The target is a CENP-V/GFA domain-containing protein from Alphaproteobacteria.

Target sequence: MKQTGRCYCGDLHYEFTGPVHSQILCHCRECRYLSGGSANASIVIAEESFQWTKGEPKTYQRSDLETPRTRFFCENCGTHICVKSPPRPGMLVLKIGSLDEHSWFKPEAAIYCCDKQEFHVIPEGIKVLDKA

Starting nanobody sequence, numbered sequentially along the chain: QVQLQESGGGLVQPGGSLRLSCAASGSIDVFLFLGWYRQDPGKGRELVALISSLGVTNYAGSVKGRFTISRDNAKNTVYLEMSSLKPEDTAVYYCNAATWEESEYDEEFWGQGTQVTVSS

The predicted pose of the binder on its target:
């Protein structure tokens, strides 16, 4: 079934189809900066099942790394949409907060919990991993 | 520290089959993704097959319908069943295990590779 999403201001729209490979809450330091202090709630999907339906995202890569992640966001409103990782060509990490419907999101694990803040609560019944 | 060791490569004729195995020195339950990549000399590594912790698989278009990835968590082993092999499948095949793609600090483990040669 097709899933749709957009950035906060509406300049970017996307859709994806096909299976969700993984559903995760990530507490790493990188995610805290990008989420503004929360865990990132993310899913992994095949890049071939994903397309932008409106607008073009801006990208960011850390300049101090040899093979940095490519992070896609809205230039106007800053909404962080997805990440492409060099070790996983053909896969895309999508932030669930930009999905039009996300009630089906069911994280299987909380990862990088060695960096988790005390005020965060992990859902009961999921794996808790220090570094994943 | 998890170590990965591939086996099952070799020389095969076109149309033949091989089963690659990747044995881990520890539990593979901790990895969100296990996969097989292949590489020709002087080129980058190409994703062949990926299996997630939820058992969802993804295949390169060139191998879809011919290759099957699977995981056996009890044996800490991941497999690649290859059938209908073509000369274009000739490469060094690498087993890969990784946690999460989003963090710049993710841990990623590679085997040393096993050669698959499909000769005409």
């Amino acid at each position: 079934m097709k899933q749709t999403g957009r950035c906060y201001c509406g300049d970017l729209h996307y859709e994806f189809t096909g299976p969700v490979h993984s559903q995760i809450l990530c507490h790493c330091r990188e995610c805290r900066y990008l989420s503004g202090g929360s865990a990132n709630a993310s899913i992994v999907i095949a890049e071939e099942s994903f397309q932008w339906t409106k607008g073009e995202p801006k990208t960011y890569q850390r300049s101090d790394l040899e093979t940095p992640r490519t992070r896609f966001f809205c230039e106007n409103c800053g909404t962080h949409i997805c990440v492409k990782s060099p070790p996983r060509p053909g896969m895309l990490v999508l932030k669930i907060g930009s999905l039009d419907e996300h009630s089906w999101f069911k994280p299987e694990a909380a990862i990088y919990c060695c960096d988790k803040q005390e005020f965060h609560v992990i859902p009961e019944g999921i794996k808790v991993l220090d570094k994943a | 520290q998890v170590q990965l060791q591939e086996s099952g490569g070799g020389l095969v004729q076109p149309g033949g089959s091989l089963r690659l195995s990747c044995a881990a020195s520890g539990s593979i339950d901790v990895f969100l993704f296990l996969g097989w990549y292949r590489q020709d000399p002087g080129k980058g590594r190409e994703l062949v097959a990926l299996i997630s912790s939820l058992g969802v698989t993804n295949y390169a278009g060139s191998v879809k319908g011919r290759f099957t990835i699977s995981r056996d968590n009890a044996k800490n082993t991941v497999y690649l069943e290859m059938s209908s092999l073509k000369p274009e499948d000739t490469a060094v095949y690498y087993c890969n295990a990784a946690t999460w793609e989003e963090s710049e600090y993710d841990e990623e483990f590679w085997g040393q590779g096993t050669q698959v040669t499909v000769s005409s």

All structures and binding outcomes described here are computed predictions, not measurements.

The first design makes the edit L32R in the binder's CDR1 and is predicted to bind about as tightly as the starting sequence. Leucine rests against target I24 and I111. Arginine keeps only the I24 contact and brings its positive charge close to target K127, at no evident net cost. The starting sequence remains the template, the best design so far and the basis for the next edit.

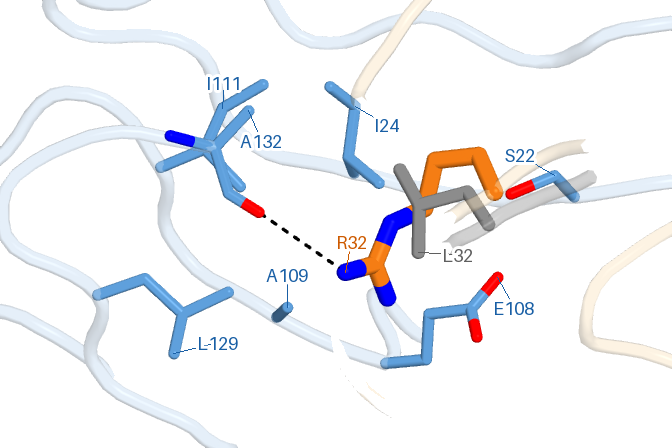
L32R near target I24 and I111, with the old side chain in gray, the new one in orange and target residues in blue. Each close-up shows one of several predicted models, with close polar atoms joined by dashes; the discussion ignores those that don't recur across predictions.

N96D, at the base of CDR3, leaves predicted binding essentially unchanged. Asparagine only grazes target R88, whereas aspartate forms a salt bridge with it. The cost of drawing two charges partly out of water may offset their attraction. The edit is not kept.

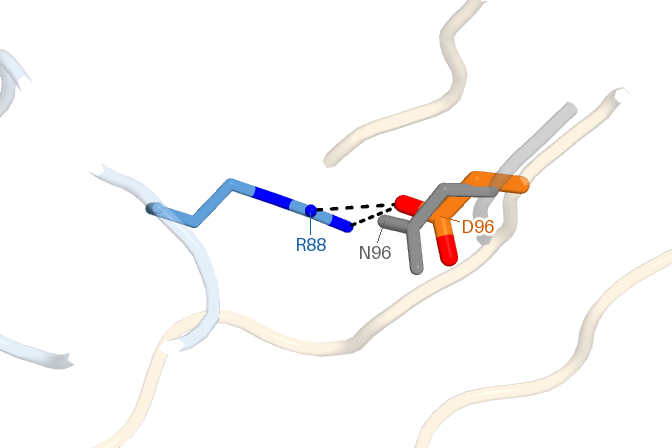
N96D beside target R88.

With W100R in CDR3, the nanobody is predicted to bind more weakly. Tryptophan covers a largely nonpolar patch formed by target I24, S42, V44 and V93. The arginine design cannot be placed reliably on the target, so its contacts are unknown, but a flexible, charged side chain is probably a poor substitute for a broad ring here. The template retains W100.

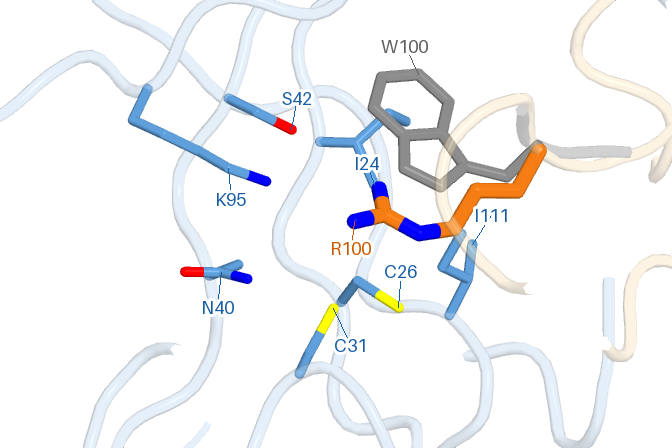
W100R with target I24, S42, K95 and I111.

The neighbouring edit E101M gives a predicted gain. Glutamate makes only marginal contact with target R69 and R88. Methionine settles among target V44, R88, M91 and V93, and its backbone hydrogen-bonds to target R69 and S85. Binder E102 also gains a salt bridge to target R71, and binder S103 a hydrogen bond to target E30. Filling the hydrophobic site appears to outweigh losses elsewhere, including the contact of binder W100 with target V93. This design becomes the template.

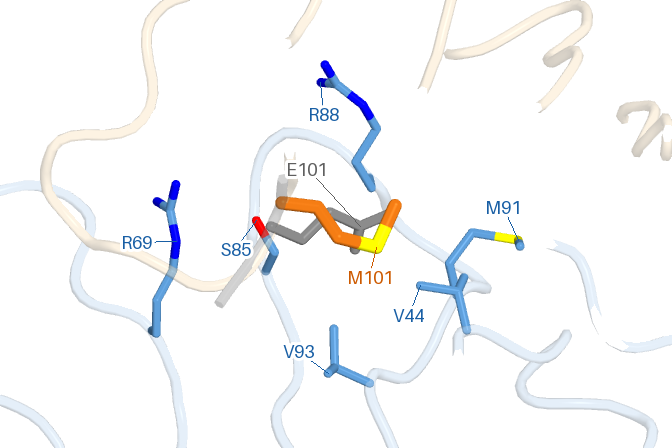
E101M among target V44, R88, M91 and V93.

S103E, further along CDR3, results in a predicted loss and is discarded. Serine hydrogen-bonds to target E30, while glutamate places a negative charge beside that acidic residue. A new contact with target C28 apparently does not compensate, and binder Y105 also loses its hydrogen bond to target R62.

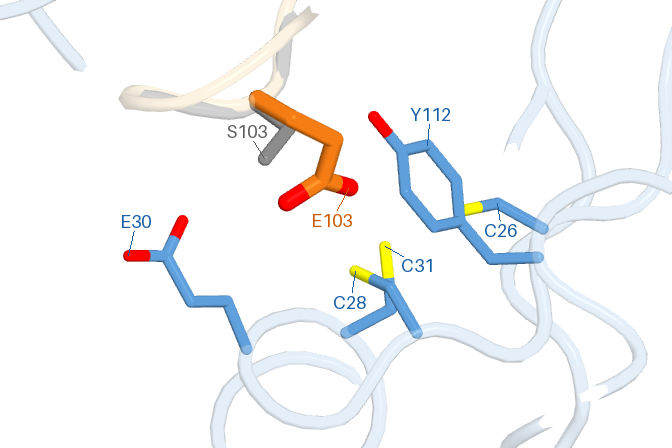
S103E near target C28, E30 and Y112.

The S103G design is predicted to bind more weakly than the template. Glycine preserves the backbone hydrogen bond to target R69 but gives up the bond to target E30 and the contact with target Y112. Because glycine is uncharged, repulsion alone cannot explain both results at this position. The missing serine hydroxyl is the likelier common cause, and S103 stays.

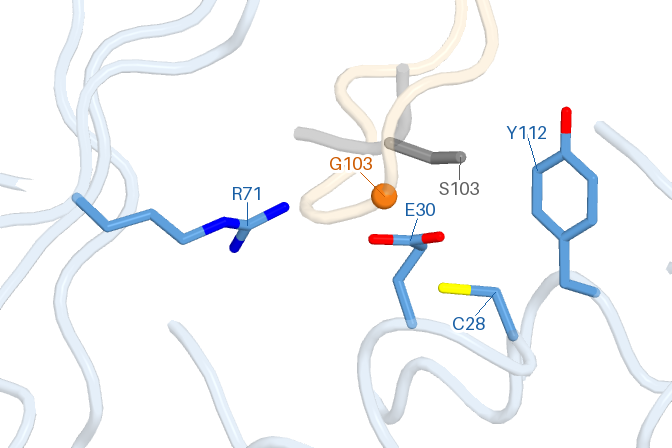
S103G with target C28, E30, R71 and Y112.

In CDR1, V30N is predicted to make the nanobody bind more tightly. Valine scarcely reaches target L129, whereas asparagine lies against it. Contacts also appear between binder L47 and target P89, binder W100 and target V93, and binder E102 and target R71. Asparagine forms no hydrogen bond to the target, so the benefit may come from a small shift in how the binder sits. V30N joins E101M in the template.

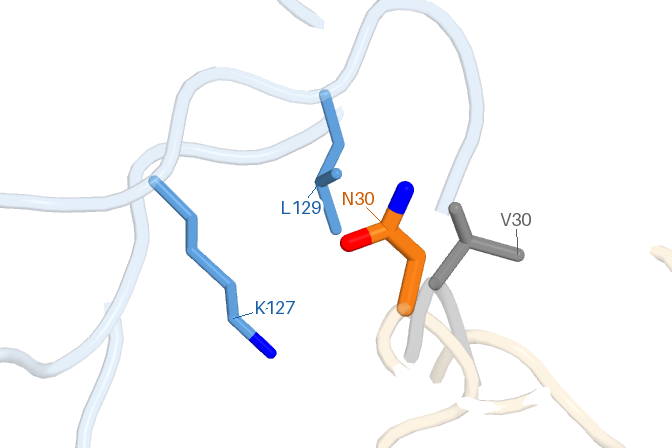
V30N beside target K127 and L129.

For Y105R in CDR3, the outcome is a predicted loss. Tyrosine hydrogen-bonds to target R62. Arginine instead engages target Y112, through packing and a backbone hydrogen bond, and forms a salt bridge with target D115. These interactions seem not to repay the loss of the R62 bond and of more distant contacts, including that of binder N30 with target L129. The template is unchanged.

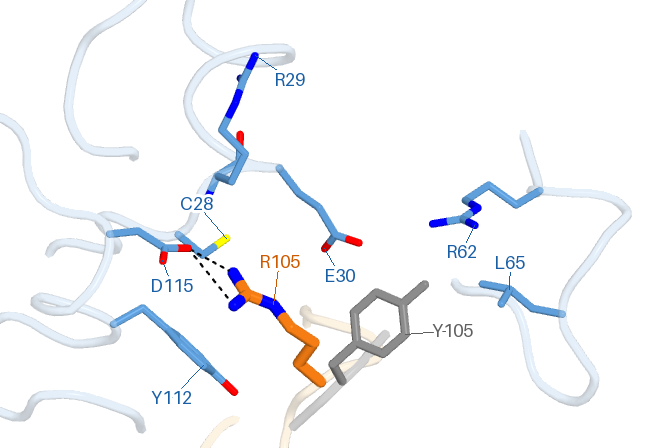
Y105R with target R62, Y112 and D115.

A design carrying A98S, early in CDR3, is predicted to bind more weakly and is set aside. Alanine hardly touches target R88, and serine adds a hydrogen bond to it. However, binder L50 loses contact with that same arginine, and binder M101 loses its backbone bond to target R69. The added hydroxyl may disturb a better arrangement of its neighbours.

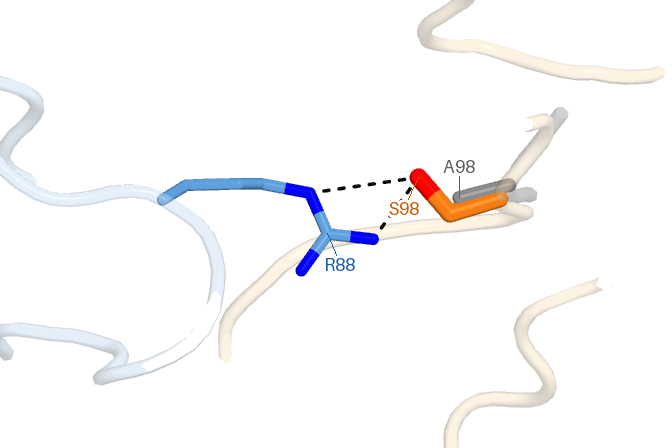
A98S next to target R88.

L54S in CDR2 brings a predicted loss. Leucine lies across target H21, S22 and E108, and serine replaces this packing with a hydrogen bond to the H21 backbone. The bond from binder framework residue Y37 to the backbone of target P87 also disappears. A small polar side chain probably covers too little of this surface, and leucine is retained.

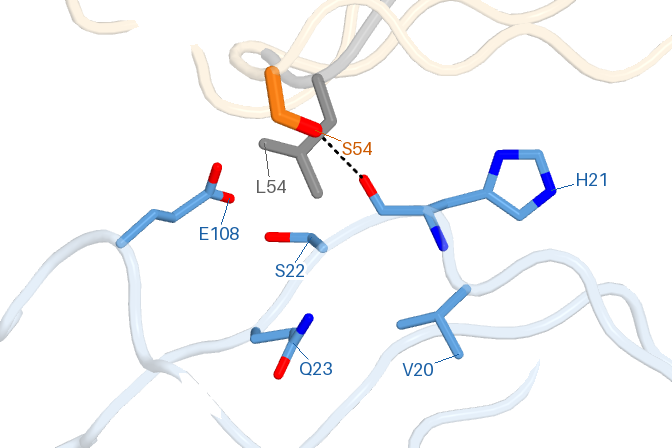
L54S near target H21, S22 and E108.

The CDR3 edit E107I makes no appreciable difference to predicted binding. Glutamate only brushes target Y112 and K131, while isoleucine leans on K131. The position seems too peripheral for this contact to matter, and the edit is not carried forward.

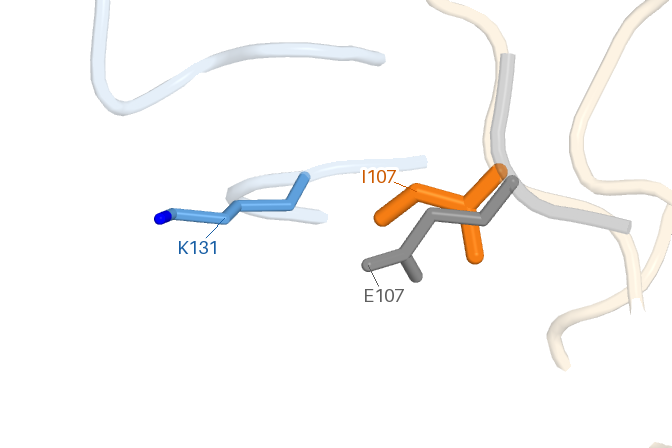
E107I beside target K131.

With E104L, in the same loop, the design is predicted to bind more weakly. Glutamate sits near the like charge of target E30, but it forms a salt bridge with target R69 and hydrogen-bonds to that residue's backbone. Leucine still touches target E30, L65 and R69, yet loses these polar links, a backbone bond to E30 and the contact with target P68. Those interactions appear to be worth more than relief of the repulsion, so E104 stays.

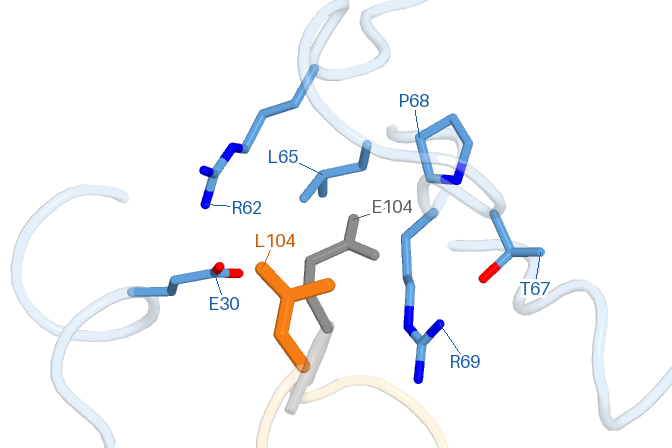
E104L among target E30, L65, P68 and R69.

E102H, also in CDR3, leads to a predicted loss. Glutamate forms salt bridges with target R71 and K95 while resting against target V83 and V93. Histidine keeps the valine contacts and reaches target C26 and C31, but forms neither salt bridge. This basic site likely favors a negative charge over added bulk, and the template keeps E102.

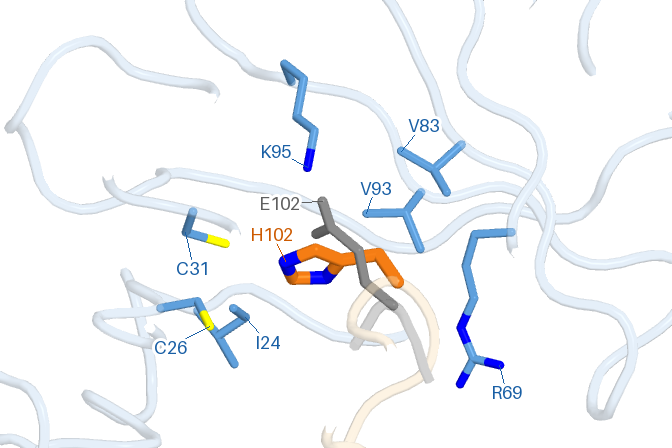
E102H with target C26, C31, V83, V93 and K95.

Back in CDR2, the L54I design is predicted to bind more weakly. Where leucine fits against target H21, S22 and E108, isoleucine only skims target V20, H21 and E108. The two side chains have the same size and similar hydrophobicity, but isoleucine branches closer to the backbone. Together with L54S, this suggests that leucine's shape and reach matter. L54 remains in place.

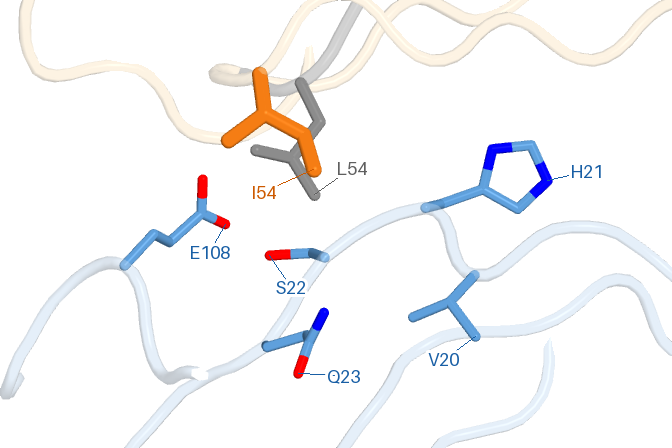
L54I near target V20, H21, S22 and E108.

N58H, in the same region of the binder, yields a predicted gain and enters the template. Both asparagine and histidine contact target M91, and the only other difference is a lost contact between binder L54 and target S22. The ring may fit methionine better, but the contacts do not explain the result.

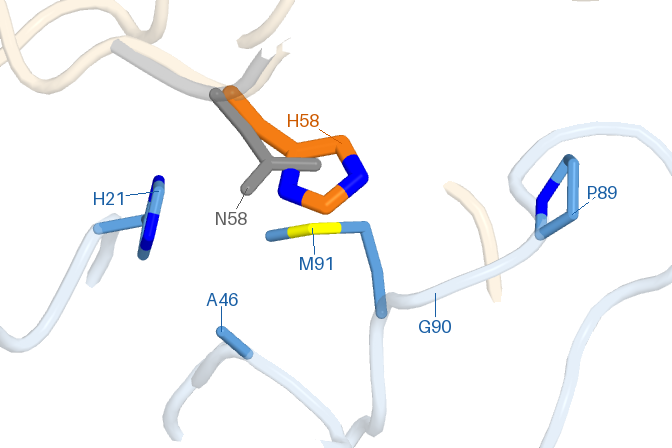
N58H with target H21, P89 and M91.

The T99L design, edited in CDR3, is predicted to bind more tightly. Threonine touches only target A132, whereas leucine also reaches target I111, Y112 and K131. Binder F31 gains a contact with target A132, binder W100 with target S22, and binder M101 with target S85. The larger nonpolar side chain plausibly fills space that threonine leaves open, and the edit is kept.

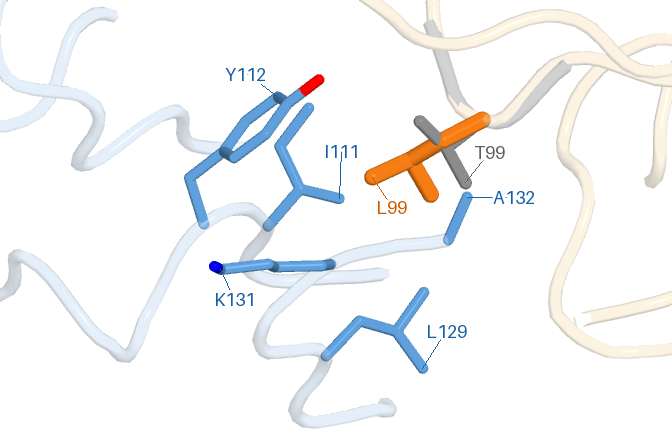
T99L among target I111, Y112, K131 and A132.

The best design overall is V30N+N58H+T99L+E101M. It is predicted to bind far more tightly than the starting nanobody, and its interface is modelled with confidence.

Final sequence: QVQLQESGGGLVQPGGSLRLSCAASGSIDNFLFLGWYRQDPGKGRELVALISSLGVTHYAGSVKGRFTISRDNAKNTVYLEMSSLKPEDTAVYYCNAALWMESEYDEEFWGQGTQVTVSS

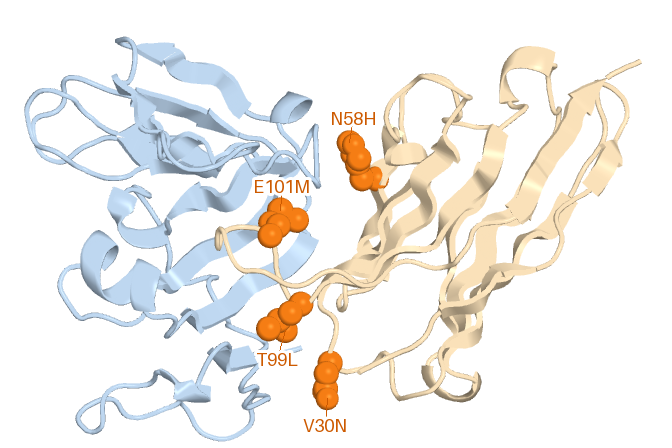
The final complex, with the target in pale blue, the binder in pale orange and the side chains that differ from the start as orange spheres.

The predictions favor a binder whose CDR3 presents a hydrophobic stretch followed by a polar one. Binder L99, W100 and M101 supply large nonpolar side chains for the target surface around I24, V44, M91, V93, I111 and Y112. The binder then does best with glutamate at 102 for target R71 and K95, serine at 103 for target E30, glutamate at 104 for target R69, and tyrosine at 105 for target R62. Outside CDR3, the preferred binder residues are asparagine at 30 against target L129, leucine at 54 against target S22 and E108, and histidine at 58 against target M91.

The predictions disfavor arginine at binder position 100, glutamate at 101, a shorter or differently branched side chain at 54, and edits that break the polar contacts of 102 to 105. An added hydrogen bond or salt bridge is not enough by itself: those introduced at binder positions 54, 96, 98 and 105 bring no predicted gain, and where they displace existing contacts the design is expected to bind more weakly.